# Nanobody variants against a Streptomyces acyl carrier protein

Target, an acyl carrier protein from Streptomyces: MHDEIRAFVSTALEAMTGEPVTIELTDDMPLGAGGLELESLFLLQLATQLEQEYGIAFPDDLGPLPRYTIGELATHVTAHITEPMEANHS

Starting nanobody, numbered sequentially along the chain: QVQLQESGGGLVQTGGSLRLSCKASGRGFSRLIIAWSRQAPGKQREFVASIIIAFGETYYSGSVKGRFTVSRDNAKETVYLQMNDLKPEDSAVYYCAATDVTNLDGGRIRYNYWGRGTQVTVSS

Predicted starting complex, target first:
Amino acid sequence: MHDEIRAFVSTALEAMTGEPVTIELTDDMPLGAGGLELESLFLLQLATQLEQEYGIAFPDDLGPLPRYTIGELATHVTAHITEPMEANHS
Amino acid sequence: QVQLQESGGGLVQTGGSLRLSCKASGRGFSRLIIAWSRQAPGKQREFVASIIIAFGETYYSGSVKGRFTVSRDNAKETVYLQMNDLKPEDSAVYYCAATDVTNLDGGRIRYNYWGRGTQVTVSS
Repeated sequence: MHDEIRAFVSTALEAMTGEPVTIELTDDMPLGAGGLELESLFLLQLATQLEQEYGIAFPDDLGPLPRYTIGELATHVTAHITEPMEANHS
Repeated sequence: QVQLQESGGGLVQTGGSLRLSCKASGRGFSRLIIAWSRQAPGKQREFVASIIIAFGETYYSGSVKGRFTVSRDNAKETVYLQMNDLKPEDSAVYYCAATDVTNLDGGRIRYNYWGRGTQVTVSS
């Protein structure tokens, strides 16, 4: 699950930016300043894609998101999937 | 579906202030990008300011930067445009517009939802 989510994130970032994303090189980098330097528009798009793919919800305020690494994002998504998704979506 | 309703327009003297409101109804307020634009008679509609709601991040045209401020109230699902040091050139119908991330293509923003506008008139 965690590795699957990291692969999803790296694929999404590659599609958004047009640049290859190598997990081994970027997993510890923040998504925003000091790391991948992703703008708020891309971060909004990434959060929405994760919500759609995994049936999770981020908080309304995404201000903390630029500080996440890909690994931390995967951990966050994994923790929120553990709720009964089938009962909420059927 | 998002519906937008502007309010707060009126008549004000040069140097005065007004605050416009844009009430967004529907779902997904926190994922919207909301912009203010304006149109004076016989002129093209022009960008004024915008906000990415999820981040509170704001952007301004050069003609209003330093005088206008965009803010949000997530609980009321409302965006504000505080207009200070108003000039006759600011007279226009002000519109709010919104889009969600599903209409972003390579960072290009296309606004799908529009309010009916509110008139701002700045007298000499």

All structures and binding outcomes here were predicted by computer, and none was measured in an experiment.

1. The predicted verdict on replacing the binder's arginine 31 with isoleucine was greatly reduced binding. In CDR1, Arg31 had formed a salt bridge with the target's Glu51, hydrogen-bonded to the backbone of Phe58, Pro59 and Asp60, and touched Leu62. Isoleucine offers neither charge nor side-chain hydrogen bonds, which probably explains why no reliable complex emerged. The starting design remained the template.

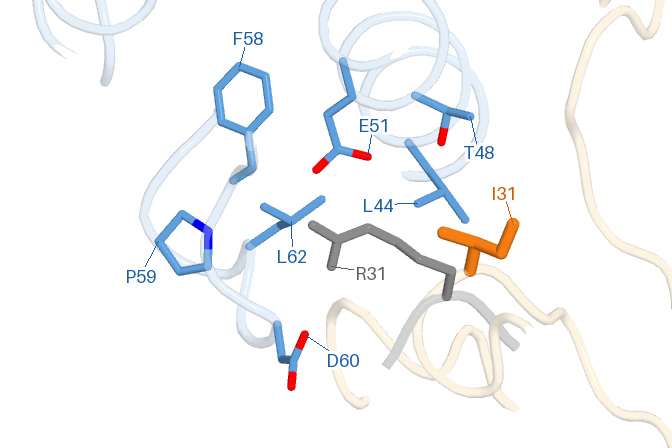
Arginine 31 to isoleucine near the target's Glu51 and Phe58 to Asp60, with the old side chain gray, the new one orange and target residues blue. In every panel, a dashed line is a polar contact in that particular model; the text follows the consensus of the predictions, so the two can differ.

2. Looking at glutamate 57 to threonine in CDR2 with leucine 104 to tyrosine in CDR3, the predicted verdict was neutral. Threonine preserved the hydrogen bond to the target's Ser40, and tyrosine lay against Leu41 as leucine had. The binder's Ile52 and Ile109 also reached Leu41, without evident benefit. Neither replacement was kept.

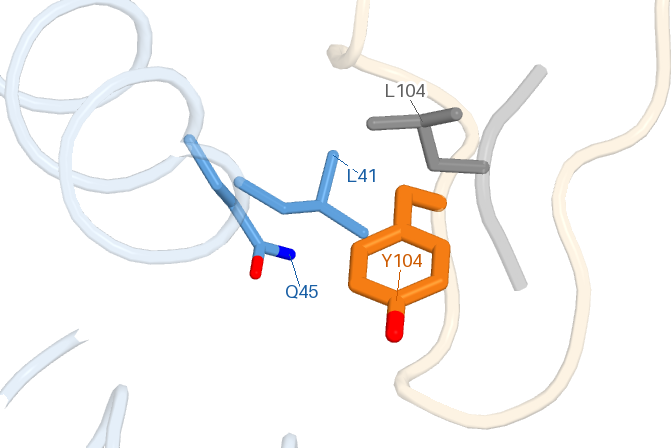
Leucine 104 to tyrosine beside the target's Leu41 and Gln45.

3. Changing phenylalanine 55 to glutamate and leucine 104 to isoleucine sharply weakened predicted binding. The variant had no dependable bound arrangement. Phe55, in CDR2, had nestled among the target's Ser40, Leu43, Leu44, Leu62 and Pro66. Burying a charge in this mostly hydrophobic patch was the likelier problem, although the replacements were not separated. The template stood.

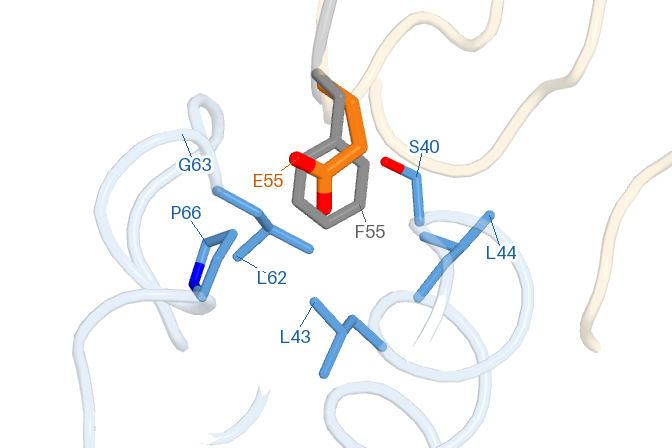
Phenylalanine 55 to glutamate, overlaid on the template's pose, among the target's Leu43, Leu44, Leu62 and Pro66.

4. Glycine 28 to arginine left the nanobody a stronger predicted binder. Glycine had made no lasting contact, whereas arginine reached from CDR1 to form salt bridges with the target's Glu51 and Asp60 and a hydrogen bond to the Phe58 backbone. This acidic region apparently welcomed another positive charge alongside Arg31. The variant became the template.

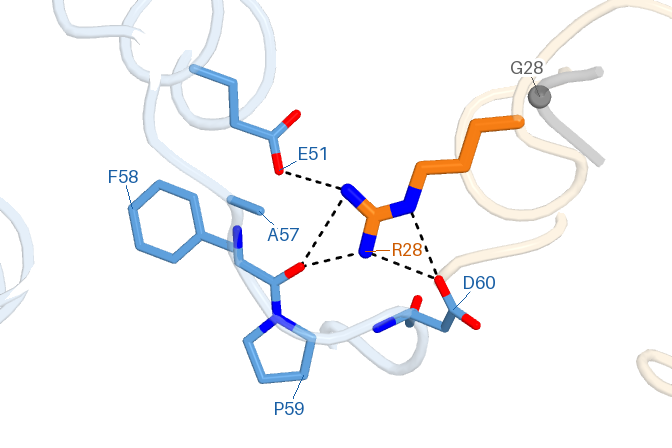
Glycine 28 to arginine near the target's Glu51, Phe58 and Asp60.

5. Phenylalanine 55 to valine, with isoleucine 109 to methionine in CDR3, was expected to lower affinity. Valine retained only the target's Leu62 from the ring's broad footprint, suggesting it was too small for the patch. Methionine lost the hold that Ile109 had on Leu41, though the binder's Ile52 gained one. Either loss could have mattered, and both replacements were dropped.

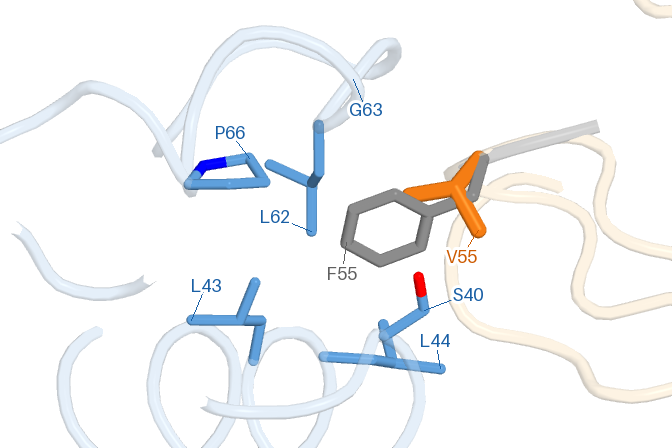
Phenylalanine 55 to valine among the target's Leu43, Leu44, Leu62 and Pro66.

6. The computed verdict on leucine 104 to isoleucine with isoleucine 109 to proline was improved binding. Both new residues still met the target's Leu41, and position 104 actually lost a contact with Gln45, so the contacts did not explain the gain. Proline restricts backbone motion and may have steadied CDR3, but neither replacement could take the credit alone. Both entered the template.

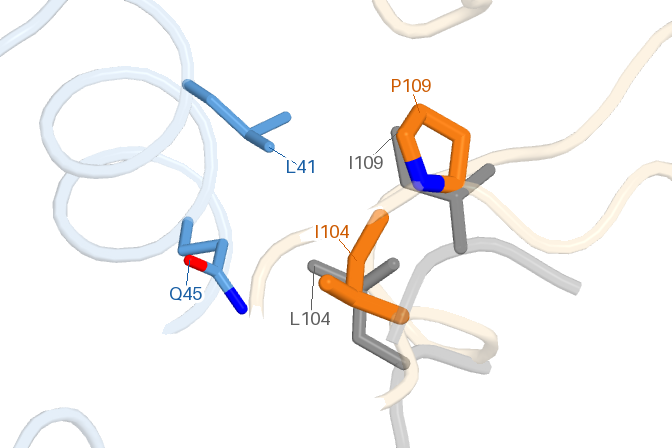
Leucine 104 to isoleucine and isoleucine 109 to proline beside the target's Leu41 and Gln45.

7. For arginine 28 to glycine with valine 101 to glutamate, the predicted verdict was strongly unfavorable. Glycine gave up the bonds to the target's Glu51, Asp60 and Phe58. In CDR3, Glu101 kept valine's contacts with Leu44, Gln45 and Thr48 and added a backbone hydrogen bond to Gln45, while the binder's Arg31 newly touched Leu44. Placing a negative charge against this helix of an acidic protein may have compounded the loss of the arginine. The template was unchanged.

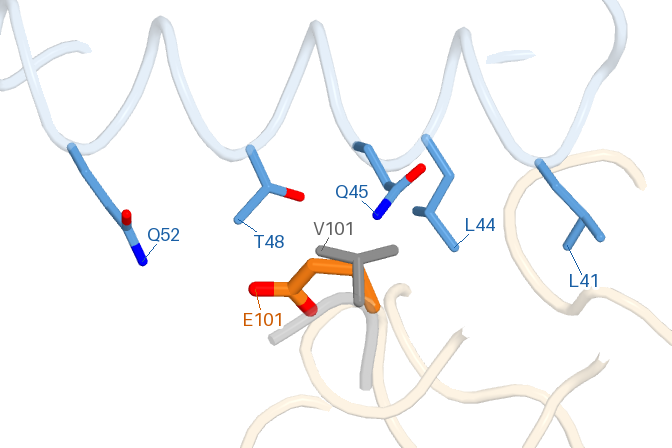
Valine 101 to glutamate against the target's Leu44, Gln45 and Thr48.

8. Serine 30 to tyrosine weakened modelled binding. In CDR1, the small serine had both touched and hydrogen-bonded to the target's Asp60. Tyrosine spread across Asp60 and Asp61 but lost that bond. A well-placed hydroxyl seemed to be worth more on this acidic loop than extra contact surface, so Ser30 stayed.

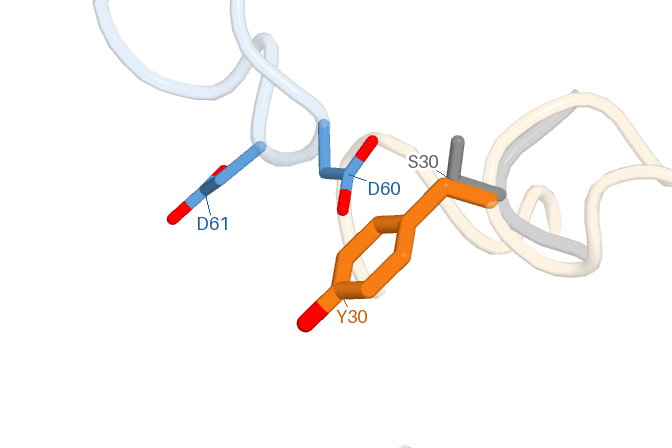
Serine 30 to tyrosine beside the target's Asp60 and Asp61.

9. Serine 30 to tyrosine together with arginine 31 to serine left the nanobody a far weaker predicted binder. No credible complex was obtained. Tyr30 alone had cost less, which implicated the loss of Arg31: serine is presumably too short to span the target's Glu51 and the Phe58 to Asp60 backbone. Even with Arg28 present, Arg31 appeared necessary, and the variant was discarded.

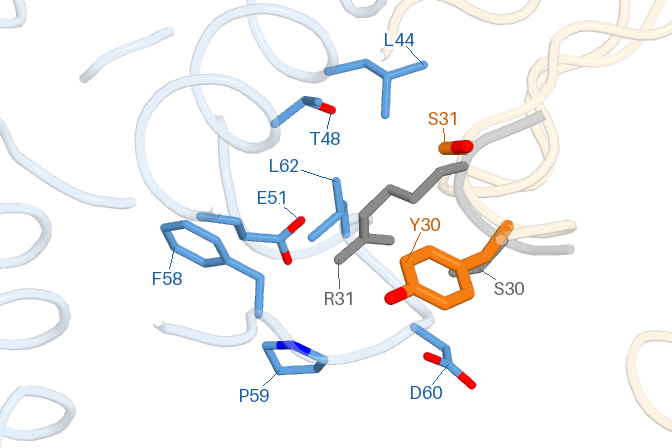
Serine 30 to tyrosine and arginine 31 to serine near the target's Glu51 and Phe58 to Asp60.

10. Reverting arginine 28 to glycine and isoleucine 104 to leucine was expected to lower affinity. Leucine maintained contact with the target's Leu41, so the visible loss was again the arginine's bonding to Glu51, Asp60 and Phe58. The decline was milder than in variant 7, which supported the suspicion that Glu101 had added its own penalty there. The template kept Arg28 and Ile104.

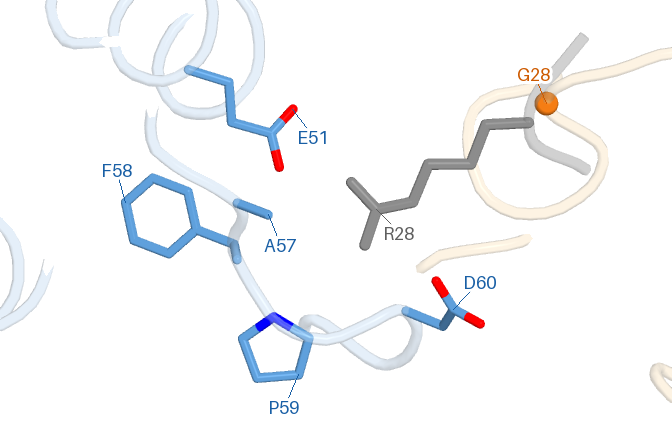
Arginine 28 to glycine near the target's Glu51, Phe58 and Asp60.

11. The predicted verdict on serine 30 to leucine with isoleucine 52 to leucine was much reduced binding. Leu30 still touched the target's Asp60 but, like tyrosine, made no hydrogen bond to it. In CDR2, Leu52 kept the contact with Ser40 and added Leu41. A greasy side chain beside a carboxylate was a plausible liability, though the contacts did not fully account for so large a drop. Neither replacement was retained.

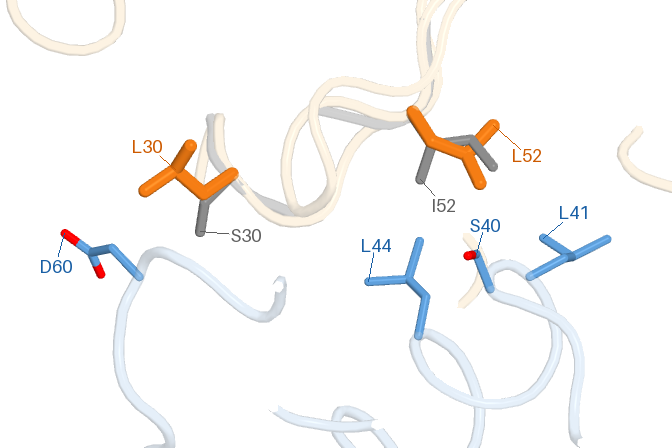
Serine 30 to leucine and isoleucine 52 to leucine with the target's Ser40, Leu41 and Asp60.

12. Looking at alanine 54 to glycine with aspartate 105 to tyrosine, the computed verdict was unfavorable. In CDR2, Gly54 preserved the hydrogen bond between its backbone and that of the target's Leu62 but lost alanine's nonpolar contact there. The binder's Arg31 also lost its bond to the Asp60 backbone. Position 105, in CDR3, made no persistent contact in either form, so a looser fit around position 54 was the more apparent explanation. The template stood.

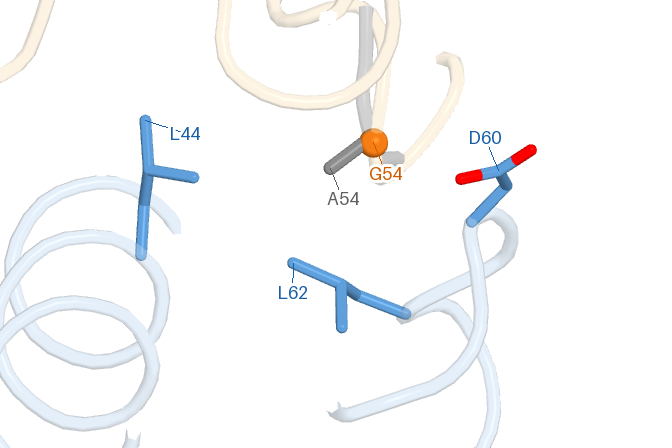
Alanine 54 to glycine near the target's Asp60 and Leu62.

13. Isoleucine 34 to methionine with valine 101 to alanine improved predicted binding. Ala101 gave up the target's Thr48, stayed against Leu44 and Gln45, and gained a backbone hydrogen bond to Gln45. Glu101 had made that bond too, so any benefit probably also depended on a small, uncharged side chain. Position 34, in CDR1, had no stable target contact before or after, but an indirect contribution remained possible. Both replacements joined the template.

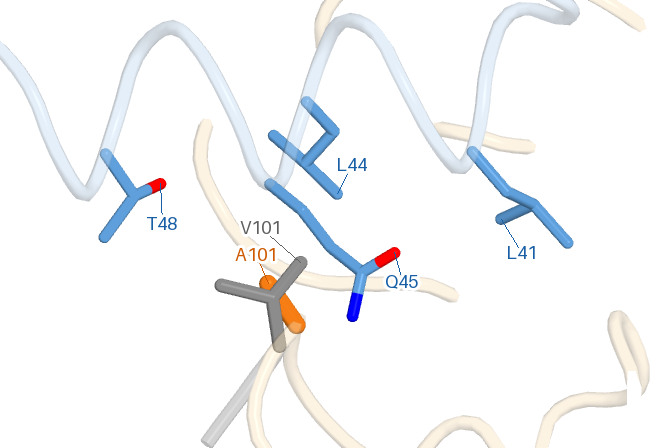
Valine 101 to alanine against the target's Leu44, Gln45 and Thr48.

14. Phenylalanine 55 to tyrosine left the nanobody a much weaker binder in the prediction. Tyrosine retained most of the ring's contacts and even hydrogen-bonded to the backbone of the target's Leu62, but it lost Leu44. The added hydroxyl may have shifted the ring or been costly to bury among nonpolar residues. Phe55 stayed.

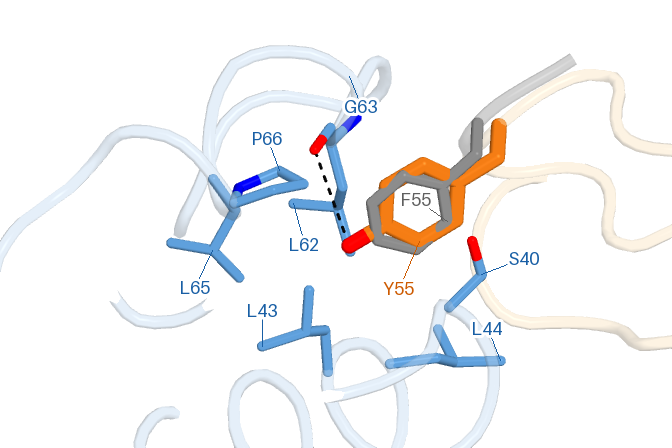
Phenylalanine 55 to tyrosine among the target's Leu43, Leu44, Leu62 and Pro66.

15. Serine 30 to histidine with phenylalanine 55 to proline was expected to lower affinity severely. The variant could not be placed on the target with confidence. It removed both the serine that bonded to the target's Asp60 and the ring that filled the hydrophobic patch, and proline may also have distorted CDR2. The effects could not be separated, and the template was kept.

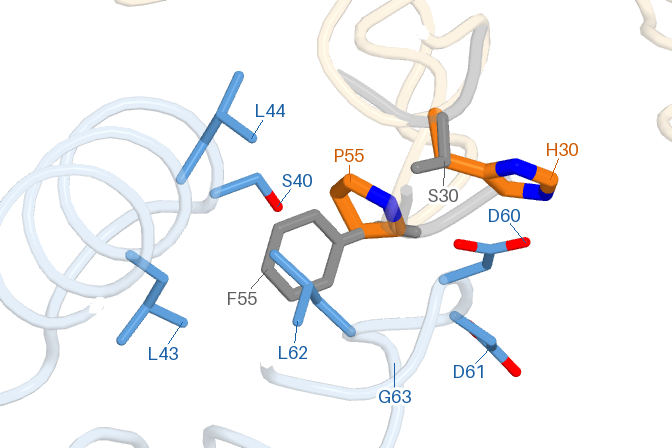
Serine 30 to histidine and phenylalanine 55 to proline near the target's Leu44, Asp60 and Leu62.

16. The predicted verdict on phenylalanine 55 to glutamine with alanine 101 to histidine was greatly reduced binding. Gln55 hydrogen-bonded to the backbone of the target's Ser40 and touched Leu62, but abandoned Leu43, Leu44, Gly63 and Pro66. His101 kept the backbone bond to Gln45 while trading Leu44 for Thr48. Polar contacts apparently could not make up for the lost hydrophobic ones, and neither replacement was adopted.

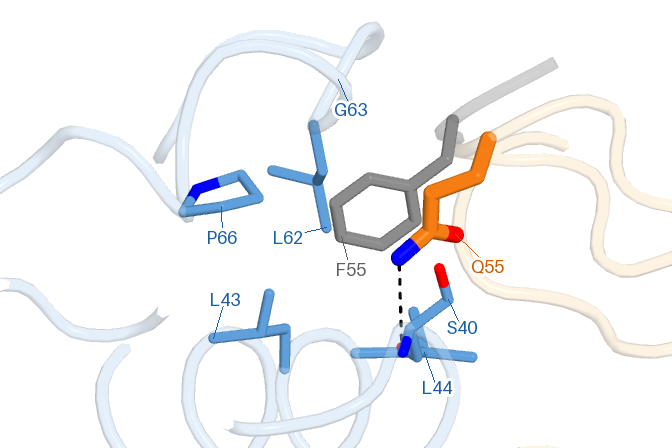
Phenylalanine 55 to glutamine among the target's Ser40, Leu44, Leu62 and Pro66.

The best design was variant 13, which carried the replacements Arg28, Met34, Ala101, Ile104 and Pro109. Its interface was modelled with confidence, and its predicted binding was far better than that of the starting nanobody.

Final sequence: QVQLQESGGGLVQTGGSLRLSCKASGRRFSRLIMAWSRQAPGKQREFVASIIIAFGETYYSGSVKGRFTVSRDNAKETVYLQMNDLKPEDSAVYYCAATDATNIDGGRPRYNYWGRGTQVTVSS

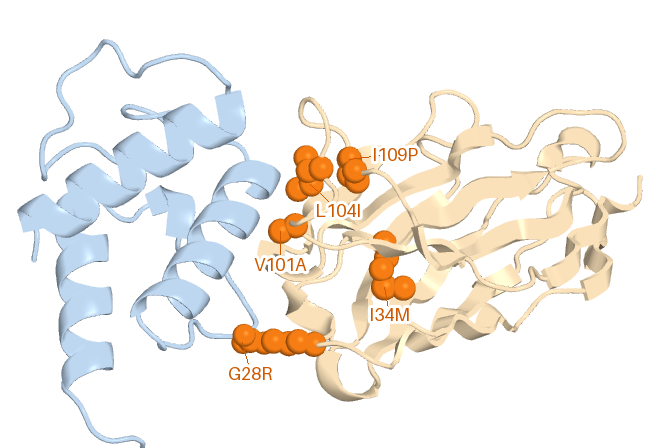
The whole final complex, with the target pale blue, the binder pale orange and side chains that differ from the start as orange spheres.

Against this target, the predictions favored arginines at binder positions 28 and 31 to engage the target's Glu51 and the Phe58 to Asp60 loop, with a small hydrogen-bonding serine at 30 facing Asp60. They favored phenylalanine at 55 to fill the patch formed by the target's Leu43, Leu44, Leu62 and Pro66, supported by alanine at 54 against Leu62 and a hydrogen-bonding residue at 57 for Ser40.

Along the target's helix, the preferred design had a small, neutral residue at binder position 101 against Leu44 and Gln45, while the binder's nonpolar Ile33, Ile52, Ile104 and Pro109 surrounded the target's Leu41. The evidence for positions 54, 57, 101, 104 and 109 came only from paired replacements and was less certain. The predictions argued against removing either arginine, adding bulk at 30, placing a charged or large polar residue at 101, or making the side chain at 55 smaller or more polar, even when that gained a hydrogen bond.